# Nanobody design against a Litoreibacter glutathione S-transferase

The target is glutathione S-transferase from Litoreibacter.

Target sequence: MEWRLPAFKGLRYTGEMYEIYSVDHSLYCAKLRLALRTKGVAWRDIPPTSDYLARVPTGNLPALVDGDLTLTDSEAIAEYLEEKHPSPAMLPTGLIPRAKCRELSRFHDTRLEPALRLLFSNVDPATRSGSEVEEAHAGITKRLTALSALLDQSPLPRDRLWLCDCGLIVTLEWLNIMERHSVLPALHWSGTVRSYRAQMATLPDVTQELTSYRPHMYEWMQSKGAVERKP

Starting nanobody sequence: QWQLVESGGGLVQAGGSLRLSCTASGFSSSFYGFGWYRQTAGNEREWVAFITKRGETSYADSVKGRFTISRDNAKNTVYLQMNSLKPEDTAVYYCATLYYEGHTLYQYWGQGTPVTVSS

In silico complex, binder last:
């Protein structure tokens, strides 16, 4: 039994298929799939089974299976994949650019996505809490302002995916969908963030992920009682 | 806010059949799947059968071919049809759901329904 597979510079690992425990609409599963696409590794999504909590005591999704390893937390999994498959890289070279990439990735997971998360329980107009939506709107607005500043300061090129992009792209798409369903008042989208979204949308891995993921996003919205509205 | 209510347990002779029901208040997209488990005195709960939100089923080897799990979404109910029952199937049977919220699957349990299979 091997604890890891050999890393090949300039070559993608193609001899094994990773298994990813996922549910179709999960934001962090979509984040992980963007990382997997970037690495060019093979995987299949598998549904959680009756033994999931025995394998994953924390219950987190996604979880990666690599031989005898079961690993949770999308960021930890992405870092594992970066070390196991150094090329194509998801982190830039150099101490400072790597630190800044990780900083922005953690900003997504610890600041931006939690603000969006408040909206998921408020997508049905019949049960929506005005005060929770107002809180979410203020929190999201603050985080989008901070995101704009972080993106303006970022030295990273936008013609490829970095670790920090994987969560941001998915979360910004969810915010767009929330606006399209009038879950919250209109958000202010800075020119920087609009440009970032537009640039990321041209990347083949992003197009492929969002094409397959977006139907699940809409299905989930509908299943929760959301109503798509027109101005 | 949601509850699991089991029913259908009782006393049955070996070779007989019994159908357990588990009704969930509010089948929602948050429920990923339902499982049946059983427990005999002094032992840990043992997995019996599982059905996913999409209807995919799985069974423990000890019940494969004899038990069938199914769901009726219109009634928010999951069933365990138990045929060819053996004294070894005597246990308290629990319904459990995998509940998905906030990036995490949780397991939530019903109260249990006793099944006794006599010789």

Every structure and binding effect described here is computed, not measured.

## CDR3 around target Leu61

The first variant changes the binder's tyrosine 100 to histidine and histidine 103 to aspartate. It ranks far worse than the start, which remains the working design. Binder Tyr100 originally rests against target Val23, His25 and Leu61. Binder His103 lies against target Tyr28, shares a backbone hydrogen bond with Leu61, and hydrogen bonds to Glu113 and Arg117. The variant cannot be placed reliably, so its contacts are unknown. A smaller ring at 100 or a negative charge near target Glu113 could be responsible.

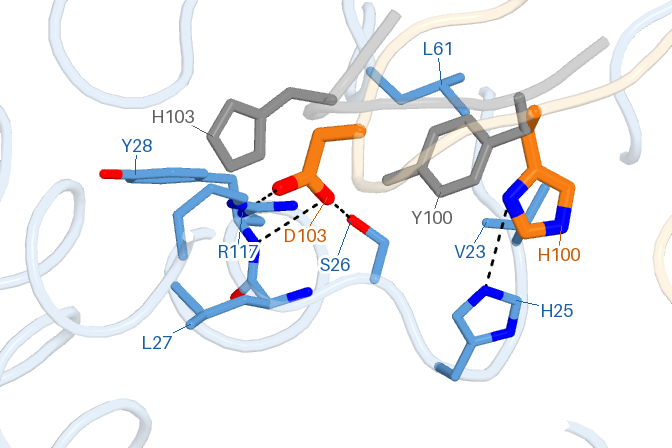
Tyrosine 100 to histidine and histidine 103 to aspartate, with old side chains gray, new ones orange, and target residues including His25, Tyr28 and Arg117 blue. Here and below, any dashes link polar atoms that lie close in one sampled model; only those that persist from model to model count as bonds in the text.

## CDR1 and the neighboring His25 patch of the target

Changing serine 30 to aspartate in CDR1 is predicted to strengthen binding. The serine's hydrogen bond to target Lys224 becomes a salt bridge, plausibly useful because no other acidic binder residue yet engages that lysine. The gain comes despite lost contacts between binder Trp47, Arg54 and Gln107 and target Ser50, Asp24 and Leu53, respectively. Asp30 enters the working design.

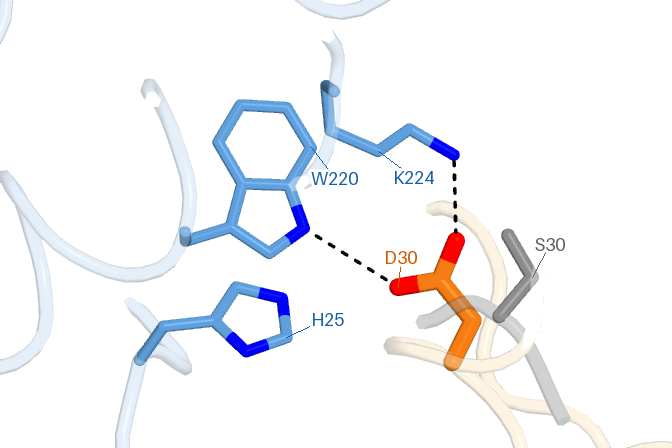
Serine 30 to aspartate, beside target His25, Trp220 and Lys224.

The next variant combines glutamate 56 to arginine in CDR2 with tyrosine 100 to tryptophan in CDR3. The calculation strongly disfavors it, and neither edit is kept. Binder Glu56 only grazes target Pro47, whereas binder Tyr100 nestles among target Val23, His25, Ser26 and Leu61 and hydrogen bonds to Ser26. No dependable model of the new complex emerges. The bulkier tryptophan, which lacks a hydroxyl, seems the likelier cause, though the charge reversal may contribute.

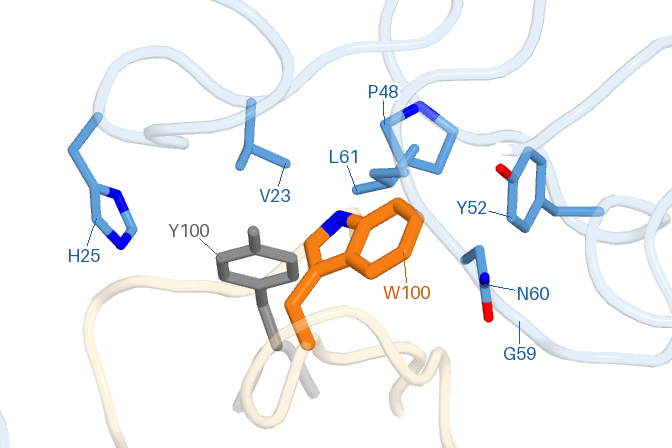
Tyrosine 100 to tryptophan, overlaid on the earlier design's pose near target Val23, His25 and Leu61.

Serine 29 to threonine, alone in CDR1, is predicted to be very harmful, so the serine stays. Binder Ser29 hydrogen bonds to target Ser223. Threonine retains the hydroxyl, but its extra methyl group may crowd the site or alter the loop's shape. That remains an inference, because the variant's position on the target is uncertain.

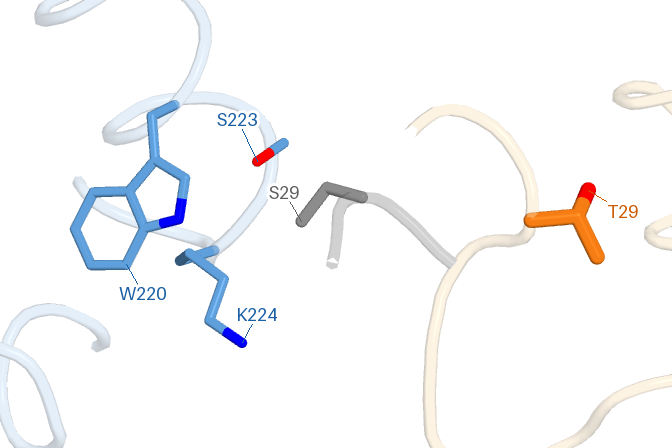
Serine 29 to threonine, overlaid on the earlier design's pose beside target Trp220, Ser223 and Lys224.

## The target surface from Pro47 to Leu61

Within CDR3, leucine 98 to serine is paired with leucine 105 to phenylalanine. This variant ranks far worse and is set aside. Both binder leucines contact target Pro48, and Leu105 also fits against target Tyr52 and Leu61 while its backbone hydrogen bonds to that of Gly59. The calculation finds no convincing arrangement for the variant. Serine may remove needed nonpolar surface, or phenylalanine may overfill a space suited to leucine.

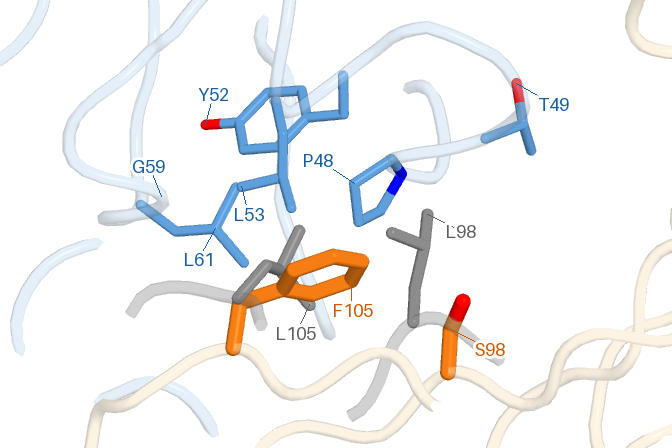
Leucine 98 to serine and leucine 105 to phenylalanine, near target Pro48, Tyr52, Gly59 and Leu61.

Tyrosine 32 to phenylalanine in CDR1, together with phenylalanine 50 to valine in CDR2, is expected to hurt. Binder Phe32 still touches target Val23 and His25 but cannot make tyrosine's hydrogen bond to His25. Binder Val50 loses the contact that the larger ring makes with target Thr49 and Ser50. Either loss could outweigh the new contacts from binder Tyr37 to target Ser50 and from binder Arg54 to target Asp24. The working design is unchanged.

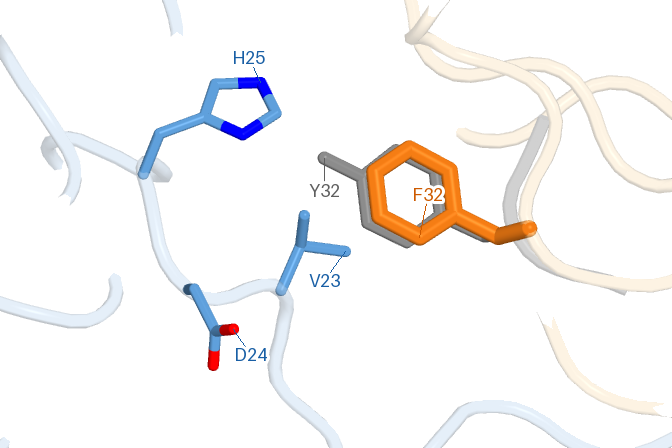
Tyrosine 32 to phenylalanine, beside target Val23, Asp24 and His25.

Another variant changes threonine 52 to phenylalanine in CDR2 and threonine 104 to histidine in CDR3. It is predicted to weaken binding and is dropped. Binder Phe52 keeps the contact with target Pro47, while binder His104 reaches target Asn60 as well as Gly59. Elsewhere, binder Tyr32 trades its hydrogen bond to target His25 for contact with Pro47 and Pro48, and binder Phe50 and Leu98 lose target Thr49 and Pro48, respectively. The cost may lie in this rearrangement.

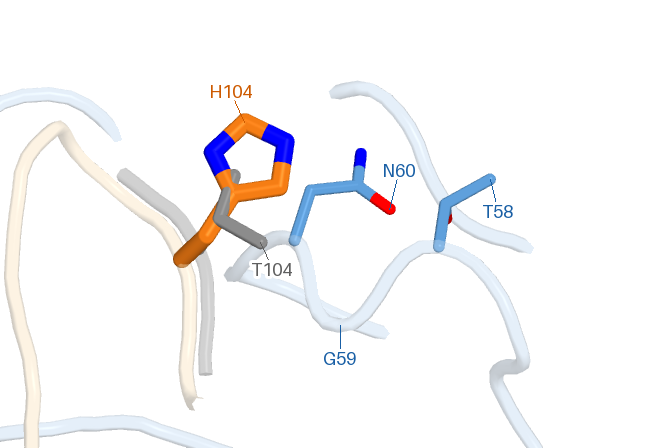
Threonine 104 to histidine, beside target Thr58, Gly59 and Asn60.

Serine 28 to aspartate in CDR1 comes with glutamine 107 to arginine in CDR3, and the calculation favors the pair. Binder Ser28 has no lasting target contact, but Asp28 forms a salt bridge with target Lys224. Where binder Gln107 only brushes target Leu53, the longer arginine lies against it and hydrogen bonds to the backbone of target Ser50. Binder Leu98 and Thr104 also pick up target Leu53 and Asn60, respectively. Either edit could explain the gain, and both are carried forward.

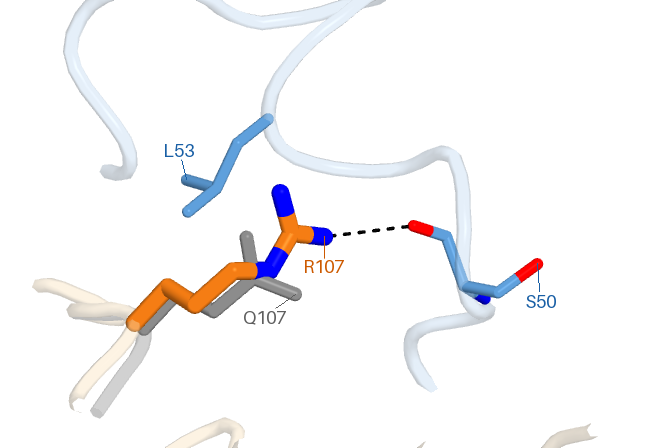
Glutamine 107 to arginine, beside target Ser50 and Leu53.

Combining glycine 33 to alanine in CDR1 with the reversal of arginine 107 to glutamine is predicted to weaken binding greatly. The reversal removes the side chain that engages target Ser50 and Leu53. Binder Gly33 makes no consistent target contact, but a methyl group there might disturb the nanobody's own loops. With no trustworthy model of this complex, the cause stays open. Gly33 and Arg107 remain.

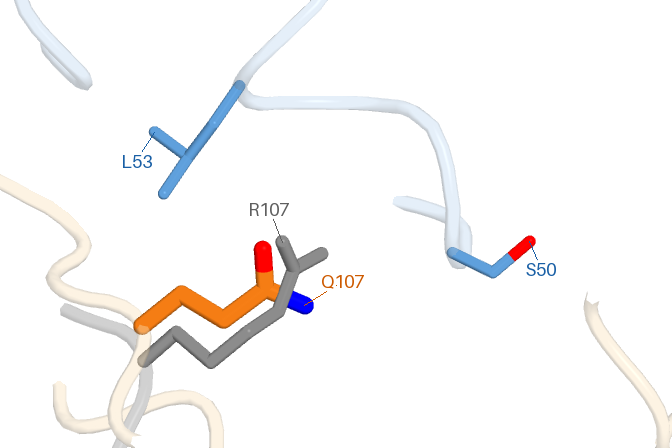
Arginine 107 to glutamine, beside target Ser50 and Leu53.

## The target's Val23 and Gly59 loops

Tyrosine 32 to asparagine in CDR1, made alongside threonine 104 to arginine in CDR3, is expected to help. The local contacts do not explain why: binder Asn32 keeps target Val23 but loses His25, and binder Arg104 keeps target Gly59 but loses Asn60. Binder His103 also loses its backbone bond to target Leu61. However, binder Asp28 and Ser29 gain contacts with target Ser223, and Ser29 with Trp220, so CDR1 may sit better against that helix. Both edits join the working design.

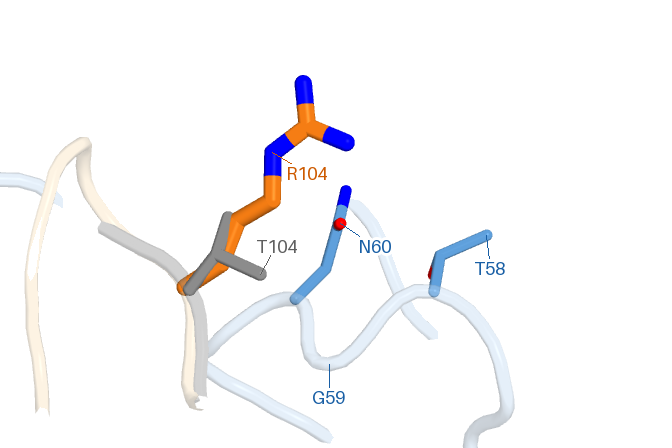
Threonine 104 to arginine, beside target Thr58, Gly59 and Asn60.

With tyrosine 100 to aspartate and arginine 104 to threonine, the binder ranks worse, and neither edit is retained. Binder Asp100 only skims target His25, giving up the ring's fit among Val23, Ser26 and Leu61 and its hydrogen bond to Ser26. Binder Thr104 recovers target Asn60, and binder His103 regains its backbone bond to target Leu61. Losing the ring is the more plausible cause, although the edits are not tested separately.

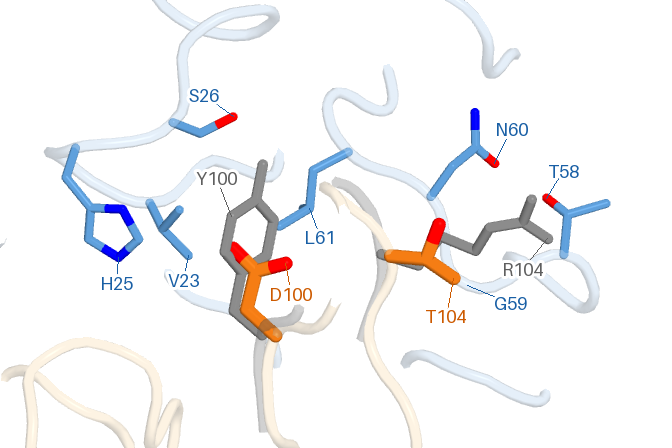
Tyrosine 100 to aspartate and arginine 104 to threonine, near target Val23, His25, Ser26, Gly59 and Asn60.

## The target helices carrying Lys224 and Arg117

Aspartate 30 to asparagine in CDR1, with tyrosine 106 to phenylalanine in CDR3, leaves the ranking about the same. Binder Asn30 preserves the hydrogen bonds that Asp30 now makes to target His25 and Trp220, but loses the salt bridge to Lys224. Either ring at 106 makes only glancing contact with target Leu53. The charge at 30 may be dispensable once binder Asp28 also pairs with the lysine, or added backbone bonds from binder Ser29 and His103 may compensate. The working design keeps Asp30 and Tyr106.

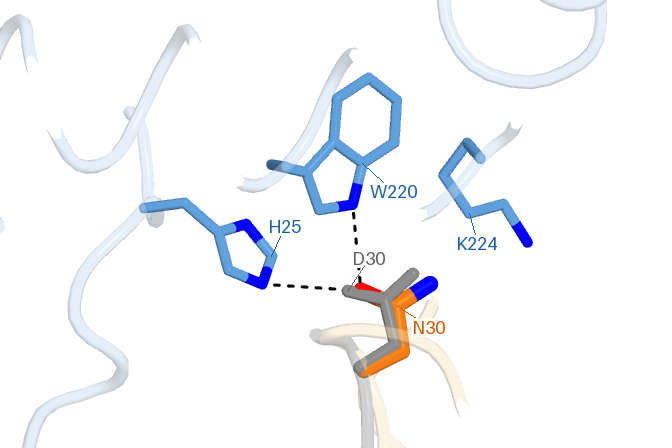
Aspartate 30 to asparagine, beside target His25, Trp220 and Lys224.

In CDR3, histidine 103 to tyrosine is predicted to be harmless, with no clear gain. Both rings lie against target Tyr28, Glu113 and Arg117 and hydrogen bond to Glu113. Tyrosine loses the hydrogen bond to target Arg117 but restores the backbone bond to Leu61, while the backbone of binder Gly102 takes up Arg117. These exchanges appear to balance, and His103 stays.

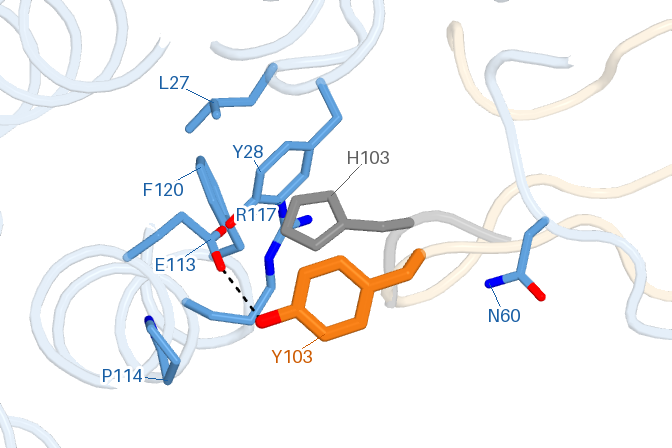
Histidine 103 to tyrosine, near target Tyr28, Glu113, Arg117 and Phe120.

## CDR2 around target Pro47

A variant carrying phenylalanine 50 to tyrosine and glutamate 56 to aspartate ranks about level with the working design and is not adopted. Binder Tyr50 maintains the ring's contact with target Thr49 and Ser50 and adds a hydrogen bond to the backbone of Pro48. Either acid at 56 scarcely reaches the target. Binder Asn32 loses contact with target Val23, which may offset the added bond.

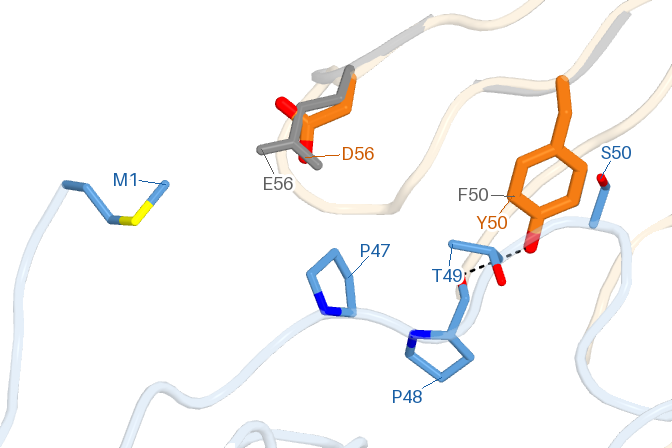
Phenylalanine 50 to tyrosine and glutamate 56 to aspartate, near target Pro47, Pro48, Thr49 and Ser50.

On its own, threonine 52 to tryptophan is disfavored by the calculation, so the threonine is retained. The indole extends the contact with target Pro47 to Pro48. Binder Arg54, however, leaves target Pro47 and the backbone of Asp45 for a salt bridge with Glu219, while binder Arg104 gains target Asn60. As in the variant containing Phe52, a large ring here may unsettle neighboring contacts at a cost that exceeds its benefit.

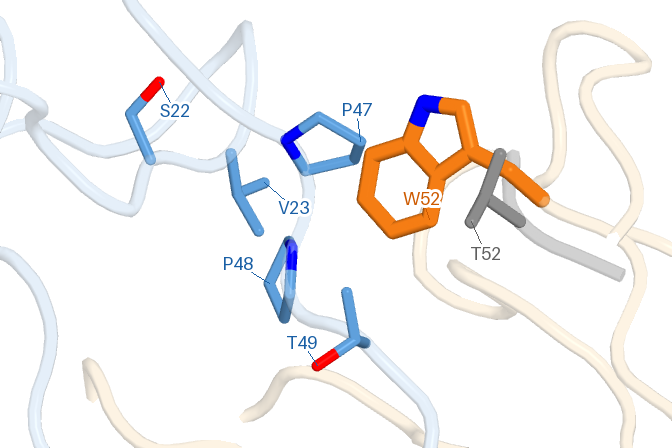
Threonine 52 to tryptophan, near target Val23, Pro47 and Pro48.

Changing arginine 54 to tyrosine has little predicted effect on binding. Both binder side chains lean on target Pro47, and tyrosine replaces the hydrogen bond to the backbone of target Asp45 with one to Asp24. A positive charge therefore seems unnecessary here. The working design keeps Arg54.

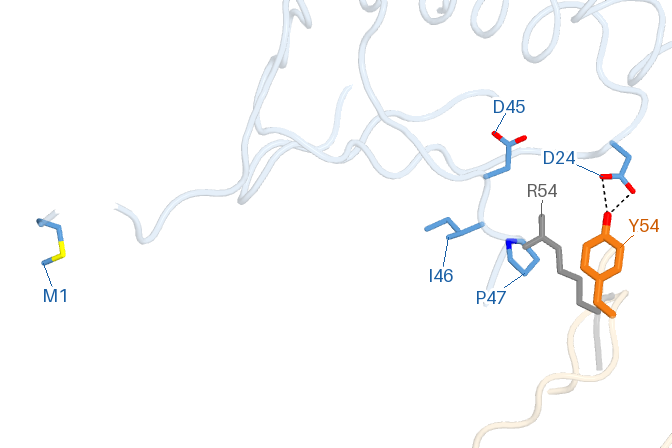
Arginine 54 to tyrosine, near target Asp24, Asp45 and Pro47.

Arginine 54 to lysine is expected neither to help nor to hurt, and is not carried forward. Binder Lys54 stays against target Pro47 and forms a salt bridge with Asp24 in place of the bond to Asp45. The position seems to accept different side chains that can cover the proline and reach a polar partner.

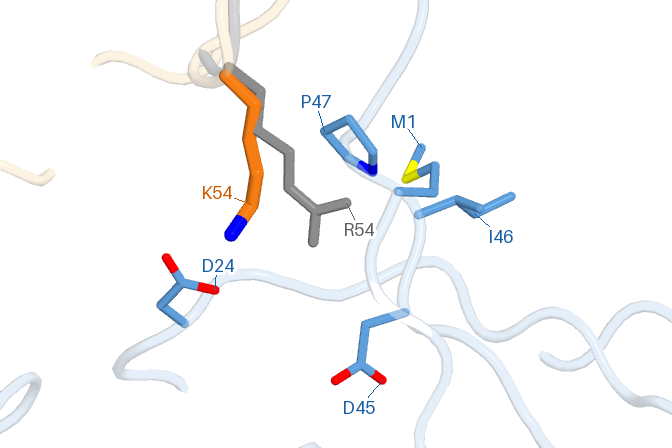
Arginine 54 to lysine, near target Asp24, Asp45 and Pro47.

## The whole interface

The best design overall carries serine 28 to aspartate, serine 30 to aspartate, tyrosine 32 to asparagine, threonine 104 to arginine and glutamine 107 to arginine. It ranks far better than the start, and its interface is predicted with confidence.

Final sequence: QWQLVESGGGLVQAGGSLRLSCTASGFDSDFNGFGWYRQTAGNEREWVAFITKRGETSYADSVKGRFTISRDNAKNTVYLQMNSLKPEDTAVYYCATLYYEGHRLYRYWGQGTPVTVSS

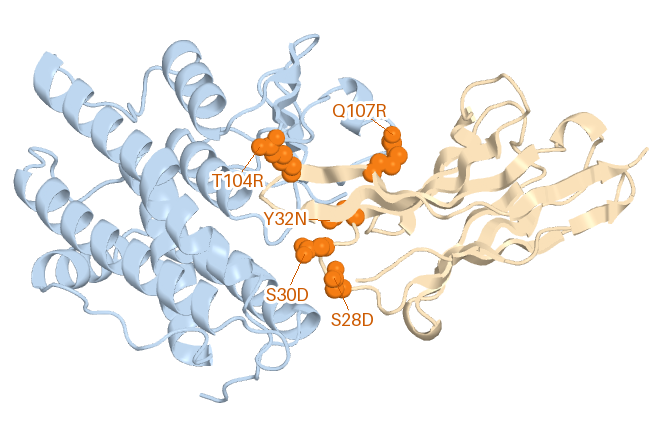
The final complex, with the target pale blue, the binder pale orange, and side chains that differ from the start shown as orange spheres.

In CDR1, the predictions favor negative charge facing target Lys224, supplied by binder Asp28 and Asp30, with a small serine at 29 against target Trp220 and Ser223. Asp30 is the only edit that improves the ranking in isolation, although asparagine appears adequate there in a design that has Asp28.

In CDR3, they favor tyrosine at 100 for the patch around target Val23, His25 and Leu61, leucines at 98 and 105 around target Pro48, and a hydrogen-bonding ring, histidine or tyrosine, at 103. Binder Arg107 is favored together with Asp28, and Arg104 together with Asn32, so each pair is best kept intact.

In CDR2, they favor an aromatic ring at 50 against target Thr49 and Ser50 and a compact threonine at 52, while arginine, lysine and tyrosine serve about equally at 54.

The predictions argue directly against threonine at binder position 29 and tryptophan at 52. On the less specific evidence of paired edits, they also discourage replacing Tyr100 or either of those leucines, and placing alanine at 33, valine at 50, phenylalanine at 52 or aspartate at 103.